Target, terrelysin from Sclerotiniaceae: MSGKDSSVVIHIKNTMMGGLLEIKNAELKEGKFHEDGNKDVEISAADISKKIATPHTAIDICASASSAGKGLEGSIELYDSGTKICKFTWKDPASGDNDFRVSDFQLGGPYLAIPQGWNRSGSLGRVTVDVMKRE

Starting nanobody (VHH): QVQLVESGGGLVQAGGSLRLSCTASGYDASKLDFAWYRQAPGKERELVAAIYQEGSPMYADSVKGRFTISRDNTKNTVSLQMDSLKPEDTAVYYCNAFYQDIVRNIITTFWGQGTQVTVSS

A model of the two together, with the target as the first chain:
Amino acid sequence: MSGKDSSVVIHIKNTMMGGLLEIKNAELKEGKFHEDGNKDVEISAADISKKIATPHTAIDICASASSAGKGLEGSIELYDSGTKICKFTWKDPASGDNDFRVSDFQLGGPYLAIPQGWNRSGSLGRVTVDVMKRE
Amino acid sequence: QVQLVESGGGLVQAGGSLRLSCTASGYDASKLDFAWYRQAPGKERELVAAIYQEGSPMYADSVKGRFTISRDNTKNTVSLQMDSLKPEDTAVYYCNAFYQDIVRNIITTFWGQGTQVTVSS
Repeated sequence: MSGKDSSVVIHIKNTMMGGLLEIKNAELKEGKFHEDGNKDVEISAADISKKIATPHTAIDICASASSAGKGLEGSIELYDSGTKICKFTWKDPASGDNDFRVSDFQLGGPYLAIPQGWNRSGSLGRVTVDVMKRE
Repeated sequence: QVQLVESGGGLVQAGGSLRLSCTASGYDASKLDFAWYRQAPGKERELVAAIYQEGSPMYADSVKGRFTISRDNTKNTVSLQMDSLKPEDTAVYYCNAFYQDIVRNIITTFWGQGTQVTVSS
């Protein structure tokens, strides 16, 4: 028996000089949020949506398929002290290609939040986002 | 479609300087934002500096005051002037370009193959 191990670790670094990174509106269409390194300790979407990072700290968001052979799909919104930066949406389907997108991003605005490190096939893996703000 | 080619890497002694260059082709560079990332052996790739289309720069705290990012849209280049180099700056440096695709409401990104910078003590 084998199944794809759909999973993602999203590591969001606050590299802004002075701002409070906040997760809001975390959702999962498929899968579960959990503790880093411990898929059996589930974290609610509401608790994920309370995560914050002060300057020079980071937020870790871990999600996995509920069981082998199932997919993973979800989203979170990223805020700076009440101001929306963007939305991240990810898919790690049971079959087919993975995807990690940034949307709701203000063209010409003050933020940079580009994800890197995600895998198109297999597990999405570890996705790192360095959040910067221009002055 | 967008191709990024880095140059200017090499070996330099601590306290020295290097200037990295990245040339973009296959797209109007004036419509791109650029960043430099670096990856040291055994470490994650990390953001070093970024520059918006209008020329506003941003820097990681570890390089502020030592590195300067700039762009020249007439040459389709972005550059990273690295001064007061330290052994911990040793890494492969990657050029990154991105733009927002307004029709699809997504961010599209491109990466170069990297250039090695080695700072000896």

The site lies mostly on target strands, with a hydrophobic surface formed by Val102, Phe105, Leu107, Leu112, Ile114 and Met132. The binder's CDR3 covers the Phe105 side, CDR2 sits by target Met132 and Arg134, and the framework meets target Gln116, Arg126 and Asp130. Numbering is sequential along each chain, without an antibody scheme.

All structures and effects on binding here are computed predictions, not measurements. Each trial modifies the parent sequence, the best design so far.

Problem 1. What does Glu54→Asp do in CDR2?

Solution. It is predicted to be harmless, and the parent sequence stays. The shorter acid keeps the salt bridge to target Arg134, which also gains a hydrogen bond from binder Ser56. Either length seems adequate.

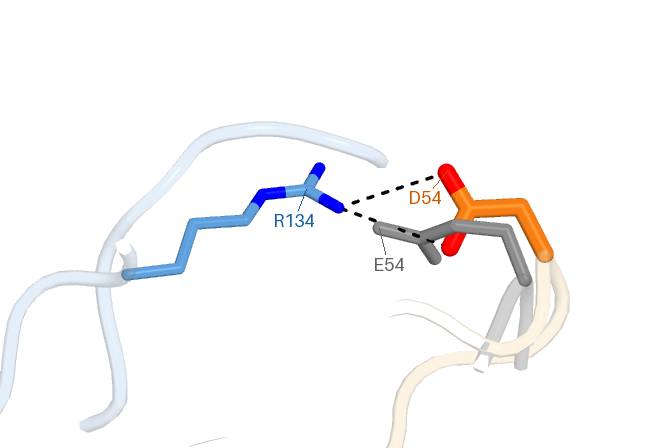
Glu54→Asp beside target Arg134, with the old side chain gray, the new one orange and the target blue. Each close-up shows one of several predicted models, with close polar atoms joined by dashes; the discussion ignores those that don't recur across predictions.

Problem 2. How does Tyr52→Lys fare in CDR2?

Solution. The design is predicted to bind better and becomes the parent sequence. Tyrosine rests against target Arg134 and hydrogen-bonds to the backbone of target Tyr111. Lysine gives up that packing but bonds to the backbones of both Gly109 and Tyr111. Its flexible, charged tip probably suits their carbonyl oxygens.

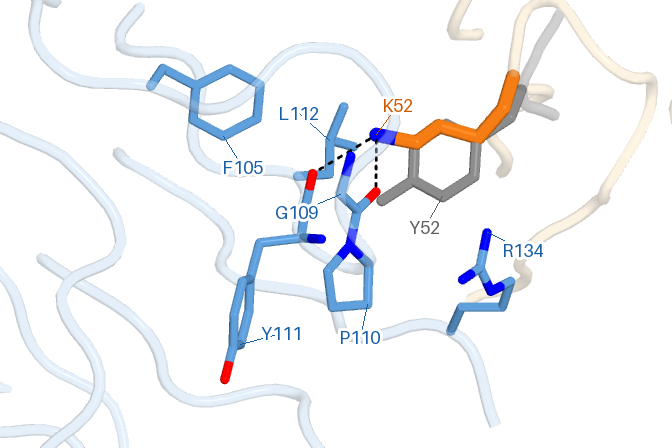
Tyr52→Lys with target Gly109, Tyr111 and Arg134.

Problem 3. What follows from Asp33→Thr in CDR1 with Phe98→Arg in CDR3?

Solution. The pair is predicted to be harmful and is dropped. Position 33 stays peripheral. Arginine keeps phenylalanine's contacts with target Leu112 and Ile114, adding Phe105 and a bond to the Ala113 backbone. Burying a charge among hydrophobic residues may outweigh these gains, though neither substitution is tested alone.

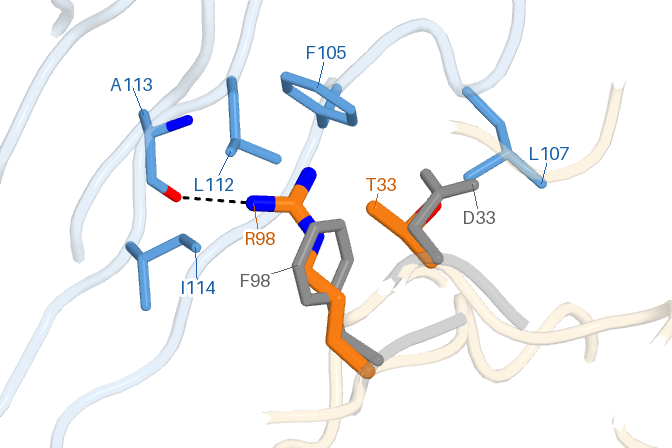
Asp33→Thr and Phe98→Arg with target Phe105, Leu112, Ala113 and Ile114.

Problem 4. Does Ser56→Tyr in CDR2 change anything?

Solution. Predicted binding is about the same, so serine stays. Tyrosine turns a glancing contact with target Arg134 into packing and bonds to the target's Glu135 backbone. Binder Leu47 loses its backbone bond to target Asp130, perhaps offsetting this.

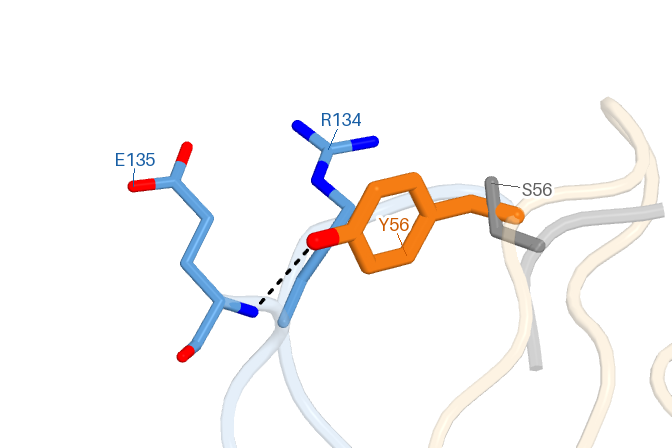
Ser56→Tyr with target Arg134 and Glu135.

Problem 5. How do Gln100→Ile and Ile106→Pro act together in CDR3?

Solution. They are predicted to be harmless but are not kept. Position 100 moves from target Leu107 to Phe105 and Ile114, apparently an even trade of hydrophobic contacts. Position 106 only grazes the target either way.

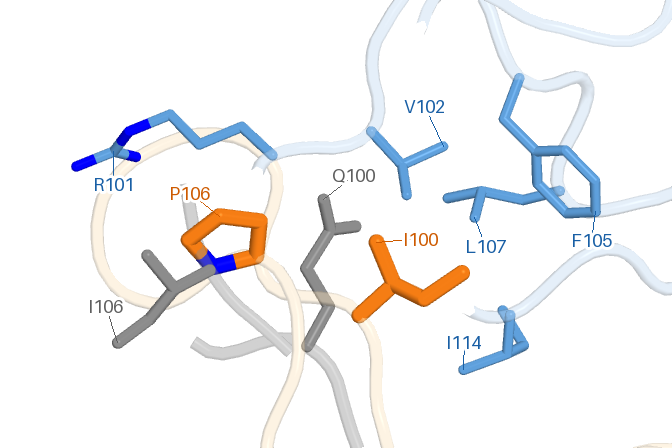
Gln100→Ile and Ile106→Pro near target Arg101, Phe105, Leu107 and Ile114, with the old binder laid onto the new pose.

Problem 6. What is the effect of Ala50→Phe in CDR2?

Solution. This is a far poorer predicted binder and is discarded. Alanine lightly contacts target Leu112, whereas the variant cannot be placed reliably on the target. There may be no room for a ring.

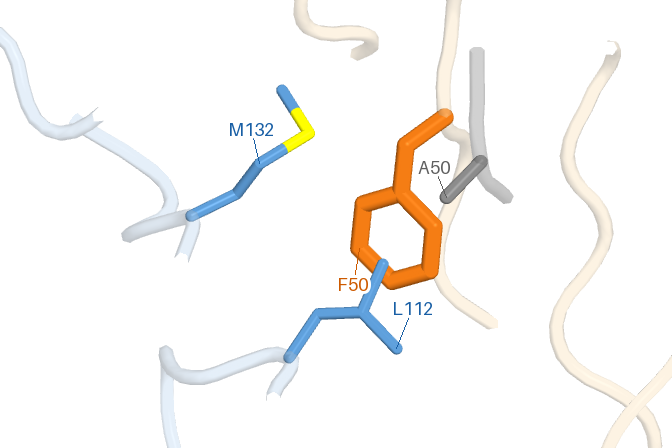
Ala50→Phe with target Leu112 and Met132.

Problem 7. What happens with Ser56→Trp and Met58→Val in CDR2?

Solution. The design is predicted to bind far worse and is set aside. No dependable pose emerges. In the parent sequence, Ser56 only brushes target Arg134, while Met58 spans target Leu112, Met132, Lys133 and Arg134. Valine may be too short for that role, but tryptophan could share the blame.

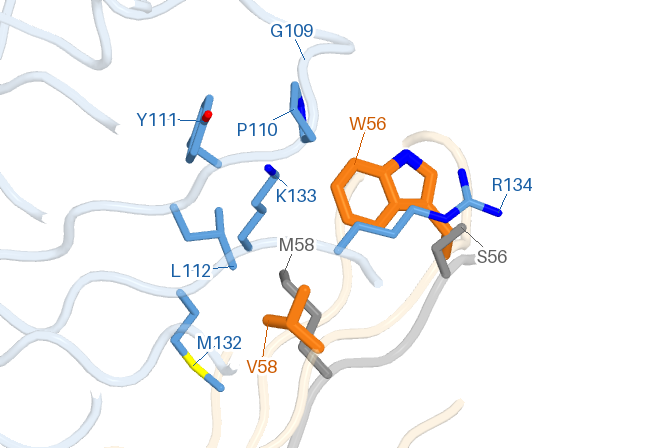
Ser56→Trp and Met58→Val with target Leu112, Met132, Lys133 and Arg134.

Problem 8. How does Gln100→Leu fare in CDR3?

Solution. It is predicted to be harmless, and the parent sequence stands. Both side chains lie against target Leu107, so greater hydrophobicity alone seems to add little.

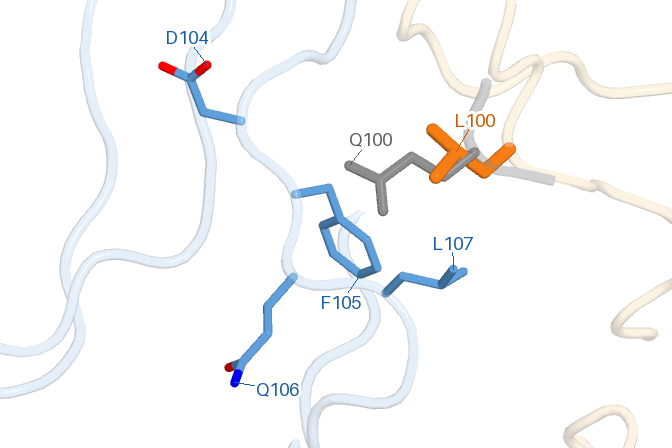
Gln100→Leu with target Phe105 and Leu107.

Problem 9. What comes of Ser56→Ala in CDR2 with Ile107→Ser in CDR3?

Solution. Predicted binding hardly changes, and neither is retained. Ser107 loses isoleucine's close fit against target Val102 and Ile114. In possible compensation, Ala56 settles against target Arg134, and binder Gln100 gains packing and a hydrogen bond with target Val102.

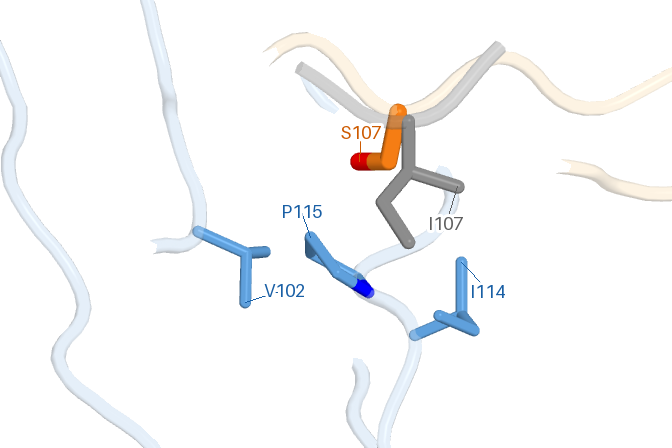
Ile107→Ser near target Val102, Ile114 and Pro115, with the old binder laid onto the new pose.

Problem 10. What do Lys52→His in CDR2 and Phe98→Gly in CDR3 do?

Solution. They are predicted to be very harmful and are rejected. The complex has no reliable arrangement. Histidine may miss the target backbone that lysine reaches, and glycine removes the ring covering target Leu112 and Ile114. Either loss could be responsible.

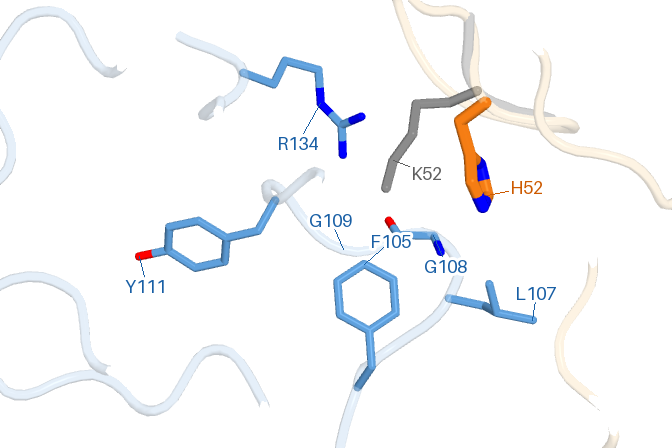
Lys52→His with target Gly109, Tyr111 and Arg134.

Problem 11. Does Asp33→Met in CDR1 matter?

Solution. The substitution is predicted to be harmless and is not adopted. Methionine leans on target Leu107, which aspartate only skims, but this extra contact appears to count for little.

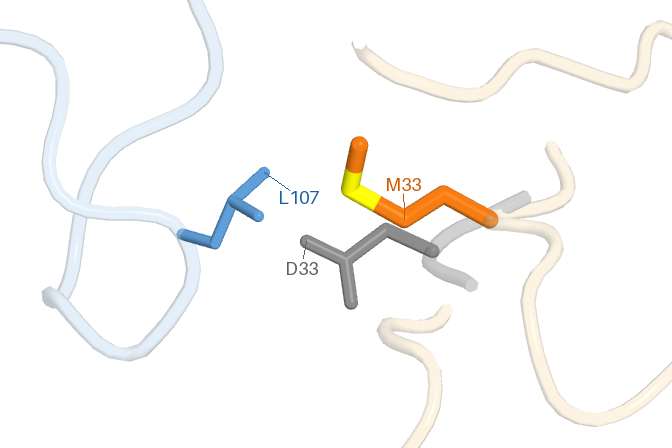
Asp33→Met with target Leu107.

Problem 12. What results from Met58→Trp in CDR2?

Solution. The variant is predicted to bind far worse, so methionine stays. Tryptophan keeps target Met132 and reaches Thr15 but abandons Leu112, Lys133 and Arg134. Hydrogen bonds from binder Leu47 to target Asp130 and binder Lys52 to target Tyr111 also disappear. The rigid ring probably fits poorly where a long, flexible chain can adapt.

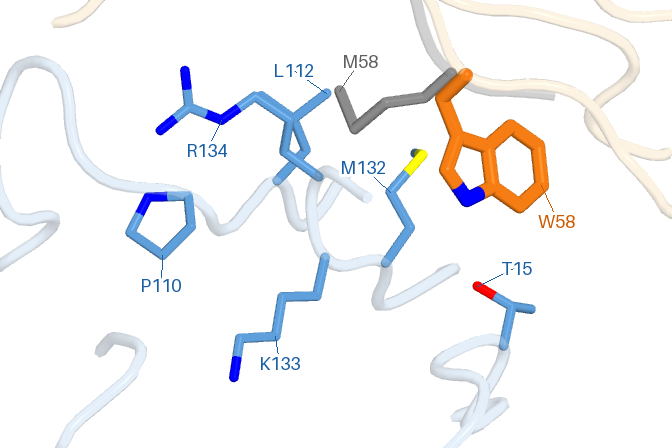
Met58→Trp with target Thr15, Leu112, Met132, Lys133 and Arg134.

Problem 13. How do Ala50→Tyr in CDR2 and Thr109→Glu in CDR3 fare?

Solution. They give a much poorer predicted binder and are dropped. The original residues lightly touch target Leu112 and Ile114 respectively, and the variant's placement is uncertain. Crowding at position 50 would agree with trial 6, although a charge near target Ile114 may also be costly.

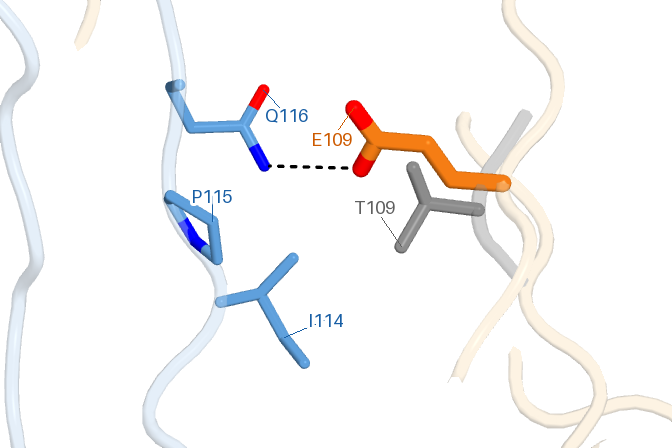
Thr109→Glu with target Ile114, Pro115 and Gln116.

Problem 14. What is the effect of Pro57→Thr with Tyr59→Phe in CDR2?

Solution. The pair is predicted to be helpful, and both enter the parent sequence. Their own contacts explain little: Thr57 newly grazes target Arg134, and either ring at 59 just reaches target Met132. Hydrogen bonds appear from binder Ser56 to target Arg134 and from the binder's Arg45 backbone to target Gln116, suggesting an indirect effect.

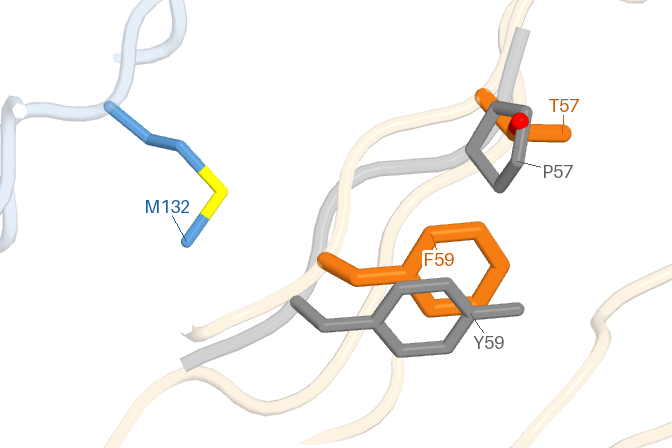
Pro57→Thr and Tyr59→Phe with target Met132.

Problem 15. What does Ile107→Val do in CDR3?

Solution. It yields a better predicted binder and is carried forward. Valine preserves both the packing against target Val102 and Phe105 and the main-chain hydrogen bond with Val102. Elsewhere, binder Ser56 gains packing with target Arg134. The smaller side chain may sit more comfortably, but its unchanged contacts do not explain the gain.

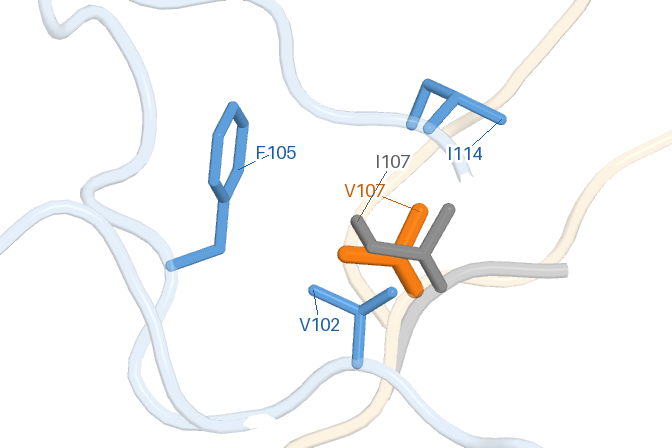
Ile107→Val with target Val102, Phe105 and Ile114.

Problem 16. What follows from Gln100→Tyr and Asn105→Gly in CDR3?

Solution. The design is predicted to bind better, and both are kept. Tyrosine lies against target Phe105 and Leu107, as glutamine does, but without the hydrogen bonds to their backbones. Glycine trades asparagine's contacts with target Ser103 and Asp104 for a main-chain bond with Val102. In the framework, Tyr37 gains bonds to target Gln116 and Asp130, while Arg45 leaves target Gln116 and Leu47 leaves target Leu112. The ring may suit the hydrophobic patch and glycine may ease backbone pairing, but their contributions cannot be separated.

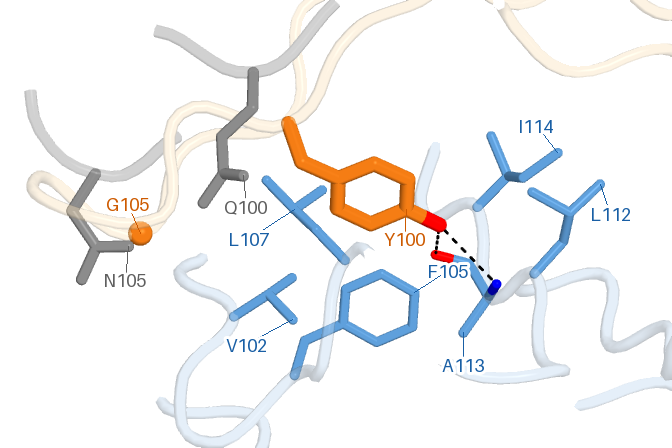
Gln100→Tyr and Asn105→Gly near target Val102, Phe105 and Leu107, with the old binder laid onto the new pose.

The best design carries Tyr52→Lys, Pro57→Thr, Tyr59→Phe, Gln100→Tyr, Asn105→Gly and Ile107→Val. It is predicted to bind far better than the starting nanobody, with a confidently modelled interface.

Final sequence: QVQLVESGGGLVQAGGSLRLSCTASGYDASKLDFAWYRQAPGKERELVAAIKQEGSTMFADSVKGRFTISRDNTKNTVSLQMDSLKPEDTAVYYCNAFYYDIVRGIVTTFWGQGTQVTVSS

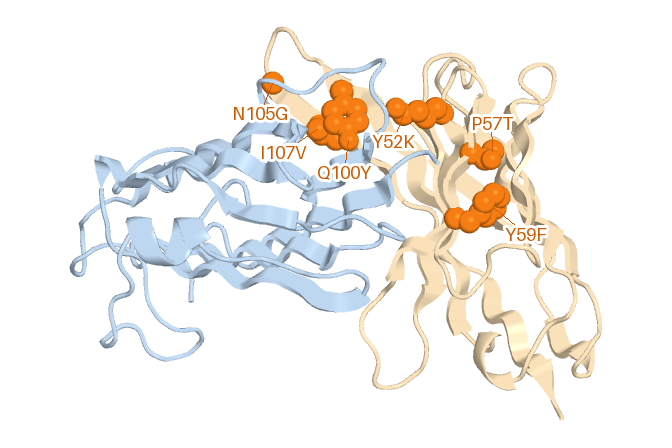
The whole final complex, with the target pale blue, the binder pale orange and the substituted side chains as orange spheres.

Against this target, the predictions favor hydrophobic coverage bordered by hydrogen bonds to the backbone. In CDR2, that means flexible Met58 across target Leu112 and Met132, Lys52 reaching the target's Gly109 backbone, a small residue at 50, and Thr57 paired with Phe59. In CDR3, they favor aromatic Phe98 over target Leu112 and Ile114, compact Val107 against target Val102, and Tyr100 together with Gly105. The framework supplies polar support, with Tyr37 bonding to target Gln116 and Asp130 and Glu44 forming salt bridges to target Lys13 and Arg126.

Binder positions 33, 54 and 56 tolerate some variation without predicted gain. The predictions disfavor bulky rings at 50 or 58 and, less certainly because the evidence comes from paired substitutions, shortening Met58 or replacing Phe98 with a charged residue or glycine.